Biochemist: What is the target, and where is the site?

Structural biologist: It is a bacterial helicase, possibly just one domain. The site is mostly loops, including one rich in aspartate, bordered by strand residues and a short helical stretch.

Biochemist: The target sequence is MPKLNTFDVVIRTGARGPGAAPKWSINGFVVDFEQSKGGTGPGETFEGTANPGSFPHTLLIRGPESGAWDIEEARITYFTQGDQPYAVRLGAVTLDADADLNIWYERPQKVFDV

The starting antibody Fv, numbered sequentially along each chain, is VH: EVQLVESGGGLIQPGGSLRLSCAASGFTLSNYYMSWVRQAPGKGLEWVSVITQLSKISYADSVKGRFTISRDNSKNTLYLQMSSLRAEDTAVYYCARFSPGRKNYWGQGTMVTVSS VL: DIQMTQSPFTLSASVGDRVTITCRASQSISGYLNWYQQKPGKAPKLLIYAASKLQSGVPSRFSGSESGTDFTLTISSLQPEDFATYYCQQKLNLLFTFGQGTKVEIK

Here is the predicted structure of the unmutated complex.
Amino acid sequence: MPKLNTFDVVIRTGARGPGAAPKWSINGFVVDFEQSKGGTGPGETFEGTANPGSFPHTLLIRGPESGAWDIEEARITYFTQGDQPYAVRLGAVTLDADADLNIWYERPQKVFDV
Amino acid sequence: EVQLVESGGGLIQPGGSLRLSCAASGFTLSNYYMSWVRQAPGKGLEWVSVITQLSKISYADSVKGRFTISRDNSKNTLYLQMSSLRAEDTAVYYCARFSPGRKNYWGQGTMVTVSS
Amino acid sequence: DIQMTQSPFTLSASVGDRVTITCRASQSISGYLNWYQQKPGKAPKLLIYAASKLQSGVPSRFSGSESGTDFTLTISSLQPEDFATYYCQQKLNLLFTFGQGTKVEIK
Repeated sequence: MPKLNTFDVVIRTGARGPGAAPKWSINGFVVDFEQSKGGTGPGETFEGTANPGSFPHTLLIRGPESGAWDIEEARITYFTQGDQPYAVRLGAVTLDADADLNIWYERPQKVFDV
Repeated sequence: EVQLVESGGGLIQPGGSLRLSCAASGFTLSNYYMSWVRQAPGKGLEWVSVITQLSKISYADSVKGRFTISRDNSKNTLYLQMSSLRAEDTAVYYCARFSPGRKNYWGQGTMVTVSS
Repeated sequence: DIQMTQSPFTLSASVGDRVTITCRASQSISGYLNWYQQKPGKAPKLLIYAASKLQSGVPSRFSGSESGTDFTLTISSLQPEDFATYYCQQKLNLLFTFGQGTKVEIK
């Protein structure tokens, strides 16, 4: 299980969005983004950096407490210990109070010759 | 109100094929993890398959290569295409909405019997 | 693969008893565990999610706890409607593996 030092997000909101900065969580611990800009309102782009420095079992971009968040695209860059940065594009997906996005689970697996 | 209604179960001979449907209402099916879970008569619950919000798919080893999960977003419906059916596939099949750390919803189940 | 070992397989108890059911995960699942109650002919009903959080509408006599890879469902004072089969389920990965079940019967 790789250690995740840092991840960056660039999230583009579609028609509906909460407006406020989202939270993320690692292994059930809810955290604010340490550095961020933009927002999650309709048509806005949110950029955030997080530094978990831990081994993810779950890694969530949390849905808003109310209303819908239409994510047209989430670009995630993972900085795991001992590996090159790995960038992926996720979406589209809609989050809400009952739906989070598990960006650890949803990440495409790298394909390597063994 | 969240509702899941399974259909398409029935009696089928070994080697046969059957397609199960799960009609979802009260939510947009593609926004959530959707799973099939089965329970053989008198036995425990066995997870079968999942499709995620981003269409990542996984299967239990016992059904890999024989079962295919899919969804039709225009009909808000989840499917399980079963082929090469065996007697051990006899079970009630439940459709379920699973989300990490959130509450789950289950349908009432549809019975599949694989017998000669 | 995450294995869930549930015990006991069968438990006989009387109304009013304190009942304890245990699940052990073969590896850390970080509290990503549900407890379900199932009665014959019915779909499973969620009792506890995230190892210890009580589902809305579930009586407070049900509780869940976690110690390492050991998870416990407790019924503080068993009621007649609590005679059922109970399952744990891990929700860490896509496999969503269930324990084998514990049938709670009238003594």

Structural biologist: All the structures and effects here are model predictions, untested by experiment.

Biochemist: What does phenylalanine in place of light Ser30 do? The serine only grazes the target's Asn27 and His57.

Structural biologist: It is predicted to be advantageous and is carried forward. The ring rests against both residues, probably covering surface that serine is too small to reach.

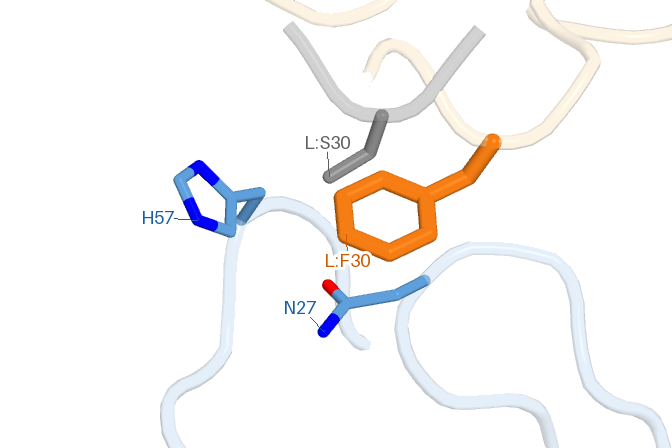
Phenylalanine (orange) in place of light Ser30 (gray), with target Asn27 and His57 (blue). The close-ups each come from a single predicted structure, whose polar contacts are dashed; a bond that most other predictions lack is treated as absent in the text.

Biochemist: On that background, what about valine in place of heavy Lys56, arginine in place of heavy Lys103 and phenylalanine in place of light Tyr32? On the target, Lys56 contacts Tyr105, Glu106 and the Arg107 backbone, while Lys103 brushes Asp98. Tyr32 lies against target Asn27, Gly28 and Thr58, hydrogen bonding to the latter two.

Structural biologist: Predicted affinity increases, so all three stay. Heavy Val56 touches target Glu106, and light Phe32 meets target Gly28 and Thr58 without hydrogen bonds. Heavy Arg103 forms a salt bridge with target Asp98. That charge pairing plausibly helps, but no mutation can be credited individually.

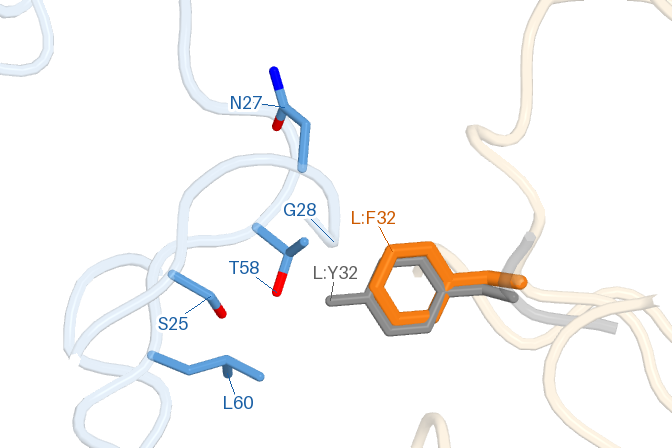
Phenylalanine in place of light Tyr32, with target Asn27, Gly28 and Thr58.

Biochemist: And isoleucine in place of light Leu94, which leans on target Tyr105?

Structural biologist: This variant is predicted to bind more weakly. Isoleucine makes no lasting target contact, and the backbone hydrogen bonds from heavy Gln53 and Leu54 to target Glu106 disappear, though other bonds form. Branching nearer the backbone may fit poorly beside the tyrosine.

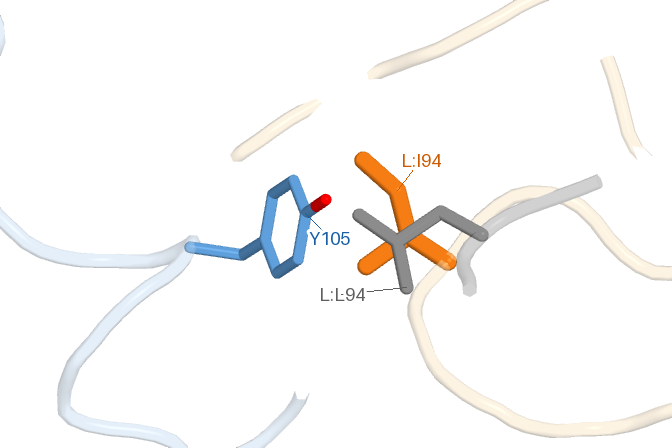
Isoleucine in place of light Leu94, with target Tyr105.

Biochemist: Light Lys91 has no consistent contact with the target. What happens with threonine in its place?

Structural biologist: The variant is predicted to bind more tightly and becomes the best design so far. Threonine makes no steady contact either, but the heavy Arg103 backbone gains a hydrogen bond to target Asp98. The effect seems indirect, perhaps because removing a long, charged side chain lets the neighbouring heavy loop settle.

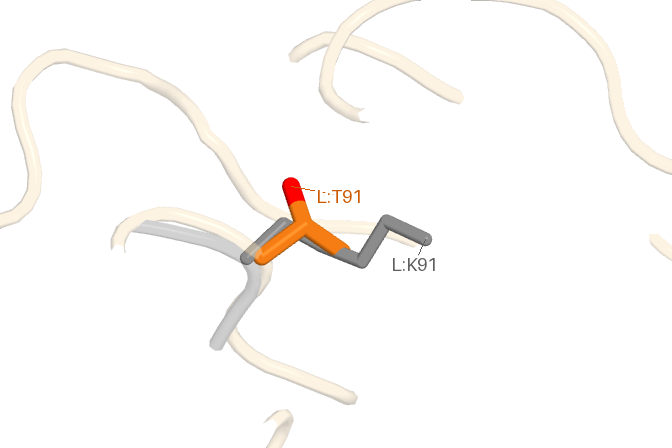
Threonine in place of light Lys91, with no target residue near enough to draw.

Biochemist: Consider leucine in place of heavy Tyr32, phenylalanine in place of heavy Ser99 and leucine in place of heavy Pro100. The tyrosine hydrogen bonds to target Asp96 and covers Asp96, Asp98 and Ala99. The serine bonds to the target's Asp98 backbone, and the proline skims its Asp100.

Structural biologist: Together they are predicted to be highly damaging. No reliable binding arrangement emerges, so new contacts cannot be described. Losing hydrogen bonding groups and adding bulk beside the acidic loop is a plausible cause.

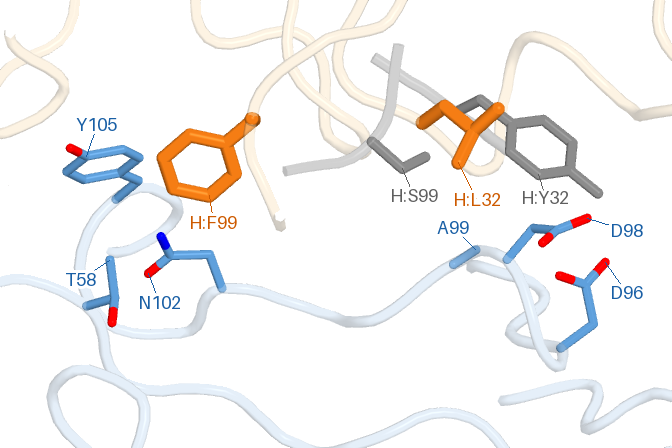
Leucine in place of heavy Tyr32 and phenylalanine in place of heavy Ser99, with target Asp96, Asp98 and Ala99.

Biochemist: What about just serine in place of heavy Tyr32, the ring over that loop?

Structural biologist: Predicted affinity decreases sharply. Serine has no stable target contact, heavy Arg97 shifts its salt bridge from target Asp98 to Asp96, and heavy Arg103 loses its backbone bond. A hydroxyl apparently needs the ring to carry it to the target.

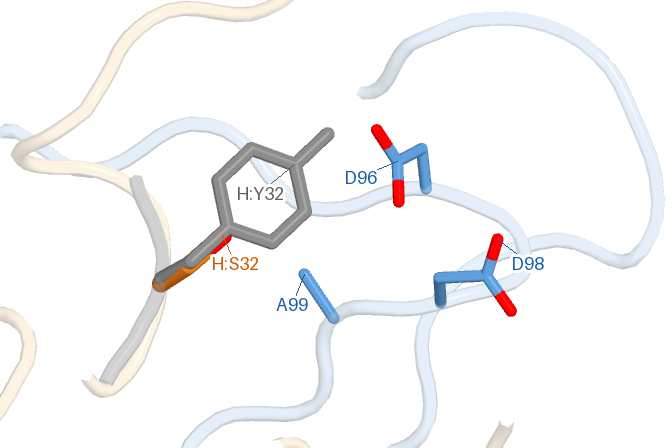
Serine in place of heavy Tyr32, with target Asp96, Asp98 and Ala99.

Biochemist: Take phenylalanine in place of that heavy Tyr32, glycine in place of light Leu92 and tyrosine in place of light Leu94. Leu92 sits against target His57 and Thr58, and its backbone bonds to target Tyr105, which Leu94 also touches.

Structural biologist: This combination is predicted to bind far more weakly. Heavy Phe32 still covers target Asp98 and Ala99 but cannot bond to Asp96. Light Gly92 hardly reaches the target, while light Tyr94 keeps the contact with target Tyr105. Either the missing hydroxyl or the missing leucine at light 92 could matter.

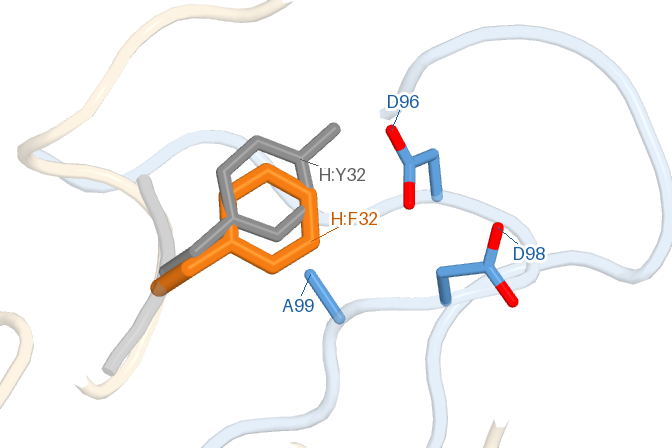
Phenylalanine in place of heavy Tyr32, with target Asp96, Asp98 and Ala99.

Biochemist: How does proline fare in place of light Leu94, beside target Tyr105?

Structural biologist: It is predicted to be tolerated, with little change, and is not adopted. Like isoleucine, it costs the backbone bonds to target Glu106, but it stays against target Tyr105. That retained contact may explain the difference.

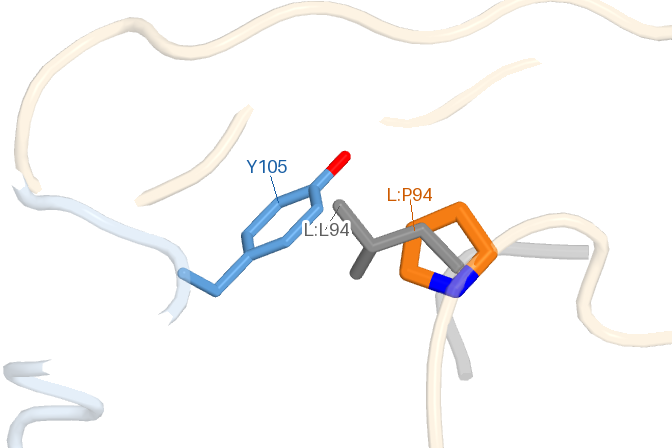
Proline in place of light Leu94, with target Tyr105.

Biochemist: What of valine in place of heavy Tyr33, isoleucine in place of heavy Leu54 and proline in place of light Leu92? Tyr33 just brushes target Asn102 and Tyr105. Leu54 nestles against target Leu90, Gly91 and Glu106, and Leu92 contacts target His57, Thr58 and Tyr105.

Structural biologist: The set is predicted to be severely damaging. Heavy Val33 makes no steady contact, heavy Ile54 retains only target Glu106, and light Pro92 merely grazes its partners. Hydrogen bonds from heavy 52, 53 and 54 to target Glu106 also vanish. The cost may well be shared.

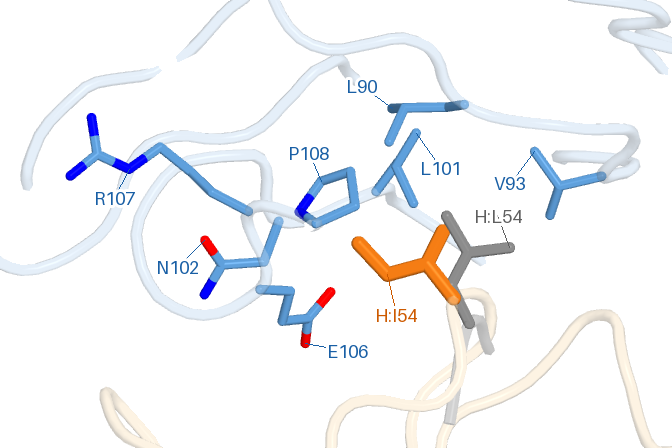
Isoleucine in place of heavy Leu54, with target Leu90, Val93, Leu101 and Glu106.

Biochemist: And leucine alone in place of heavy Tyr32, the partner of target Asp96?

Structural biologist: Predicted affinity decreases, though less than with serine. Leucine keeps contact with target Asp98 and Ala99 but loses Asp96, and heavy Arg103 loosens its hold on target Asp98. Bulk seems to do part of tyrosine's job, with the ring's shape and hydroxyl supplying the rest.

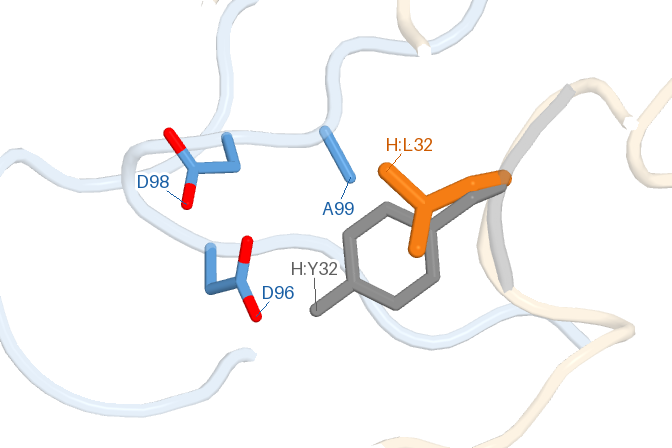
Leucine in place of heavy Tyr32, with target Asp96, Asp98 and Ala99.

Biochemist: Suppose we have leucine in place of heavy Gln53, tyrosine in place of light Phe32 and tryptophan in place of light Leu94. The glutamine touches target Val93 and bonds to the target's Asp100 backbone and Glu106. The phenylalanine meets target Gly28 and Thr58, and Leu94 meets target Tyr105.

Structural biologist: Weaker binding is predicted. Heavy Leu53 keeps target Val93 and Glu106 but loses the Asp100 bond. Light Tyr32 regains a bond to target Thr58, and light Trp94 lies against target Tyr105. Losing glutamine's amide may hurt, but its share is unresolved.

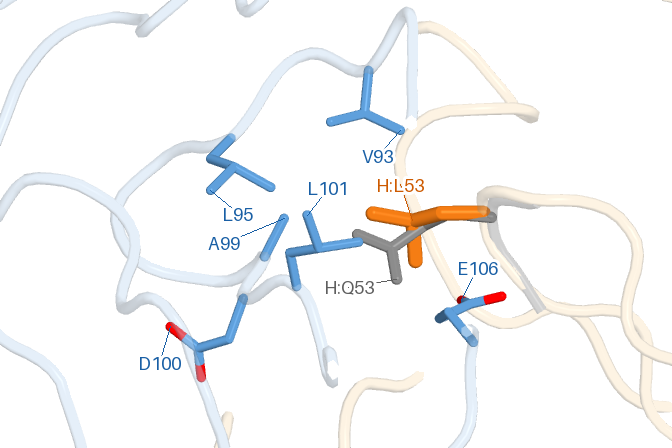
Leucine in place of heavy Gln53, with target Val93, Asp100 and Glu106.

Biochemist: What about tyrosine in place of heavy Arg102, asparagine in place of heavy Tyr105 and tryptophan in place of light Phe30? The arginine, though near target Arg62, forms a salt bridge with target Asp100, bonds to the Ala97 backbone and touches Asp98. Heavy Tyr105 skims target Asp98, and Phe30 covers target Asn27 and His57.

Structural biologist: Predicted affinity decreases steeply, and the antibody cannot be placed with confidence. Removing a positive charge from the acidic loop's reach is a likely contributor, although the other mutations may also matter.

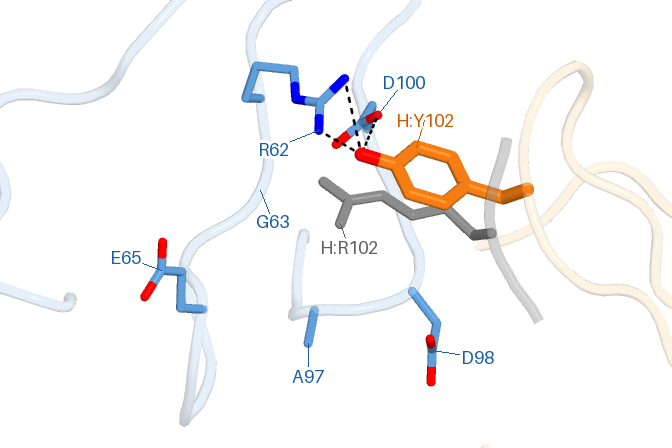
Tyrosine in place of heavy Arg102, with target Arg62, Ala97, Asp98 and Asp100.

Biochemist: Within the heavy chain, how about asparagine in place of Leu54, threonine in place of Ser99 and asparagine in place of Arg102? These contact, respectively, the target's Leu90, Gly91 and Glu106, its Asp98 backbone, and its Ala97, Asp98 and Asp100.

Structural biologist: Much weaker binding is predicted, again without a trustworthy docked structure. A hydrophobic side chain and a positive charge go together, so either loss could be responsible, as could threonine's extra methyl.

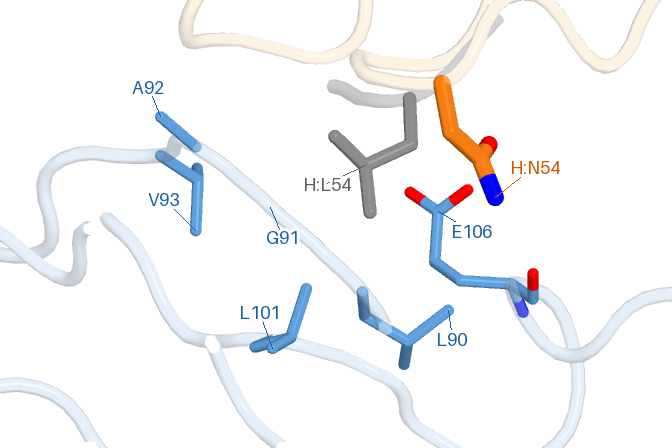
Asparagine in place of heavy Leu54, overlaid on the earlier design's pose, with target Leu90, Gly91 and Glu106.

Biochemist: Heavy Asn31 touches target Thr94 and bonds to its backbone. What does threonine in its place do?

Structural biologist: It is predicted to be tolerated, leaving the best design so far unchanged. Threonine preserves the hydrogen bond with less surface contact, suggesting that either small polar residue serves.

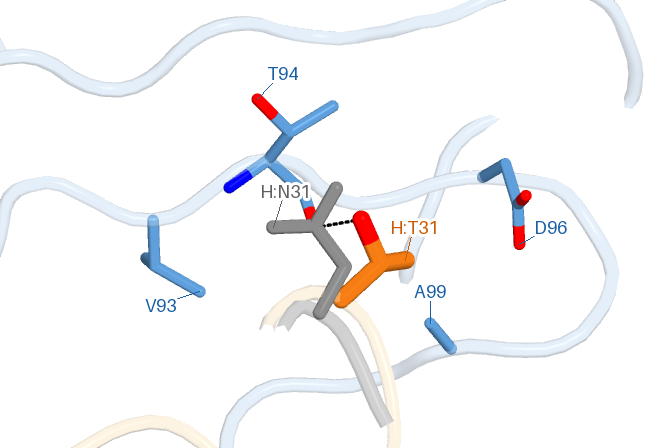
Threonine in place of heavy Asn31, with target Val93, Thr94 and Asp96.

Biochemist: And tyrosine in place of light Leu92, which contacts target His57, Thr58 and Tyr105?

Structural biologist: It is predicted to be damaging. Tyrosine keeps only target His57, while light Phe30 loses that histidine and light Phe32 loses target Thr58. The larger ring probably crowds its neighbours.

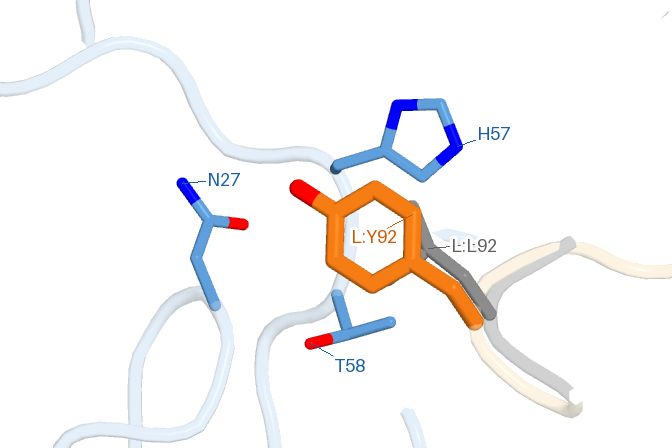
Tyrosine in place of light Leu92, with target Asn27, His57 and Thr58.

Biochemist: Which design comes out best overall?

Structural biologist: The one combining heavy Val56 and Arg103 with light Phe30, Phe32 and Thr91. It is predicted to bind far more tightly than the start, with a confidently modelled interface. Its sequence is VH: EVQLVESGGGLIQPGGSLRLSCAASGFTLSNYYMSWVRQAPGKGLEWVSVITQLSVISYADSVKGRFTISRDNSKNTLYLQMSSLRAEDTAVYYCARFSPGRRNYWGQGTMVTVSS VL: DIQMTQSPFTLSASVGDRVTITCRASQSIFGFLNWYQQKPGKAPKLLIYAASKLQSGVPSRFSGSESGTDFTLTISSLQPEDFATYYCQQTLNLLFTFGQGTKVEIK

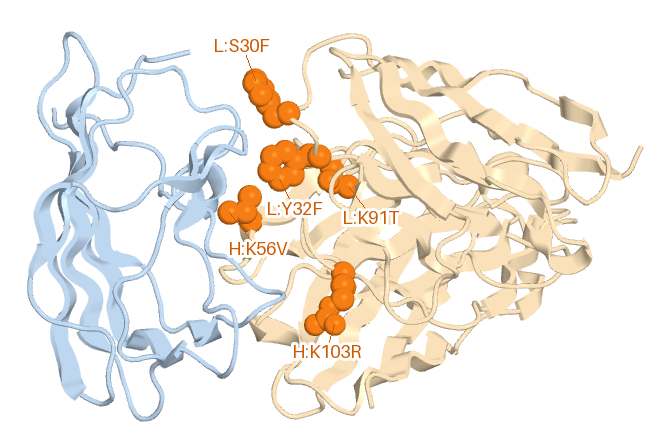
The final complex, with the target pale blue, the binder pale orange and side chains differing from the start as orange spheres.

Biochemist: So what does this target want from a binder?

Structural biologist: At the target's acidic loop, Asp96 to Asp100, the predictions favor tyrosine at heavy 32, supported by heavy Arg97, Ser99, Arg102 and Arg103. Around target Leu90, Val93 and Glu106, they favor hydrogen bonding from heavy Thr52 and Gln53 beside hydrophobic Leu54. Apart from the tyrosine, these preferences rest on contacts or combined mutations.

Over target Asn27, Gly28, His57 and Thr58, they favor aromatic rings at light 30 and 32 beside leucine at light 92. Threonine is preferred to lysine at light 91. Light 94 accepts leucine or proline against target Tyr105, and heavy 31 accepts asparagine or threonine.

The predictions argue against shrinking heavy Tyr32, placing isoleucine at light 94 or tyrosine at light 92, and combinations that strip charge or hydrogen bonds from the residues facing the acidic loop.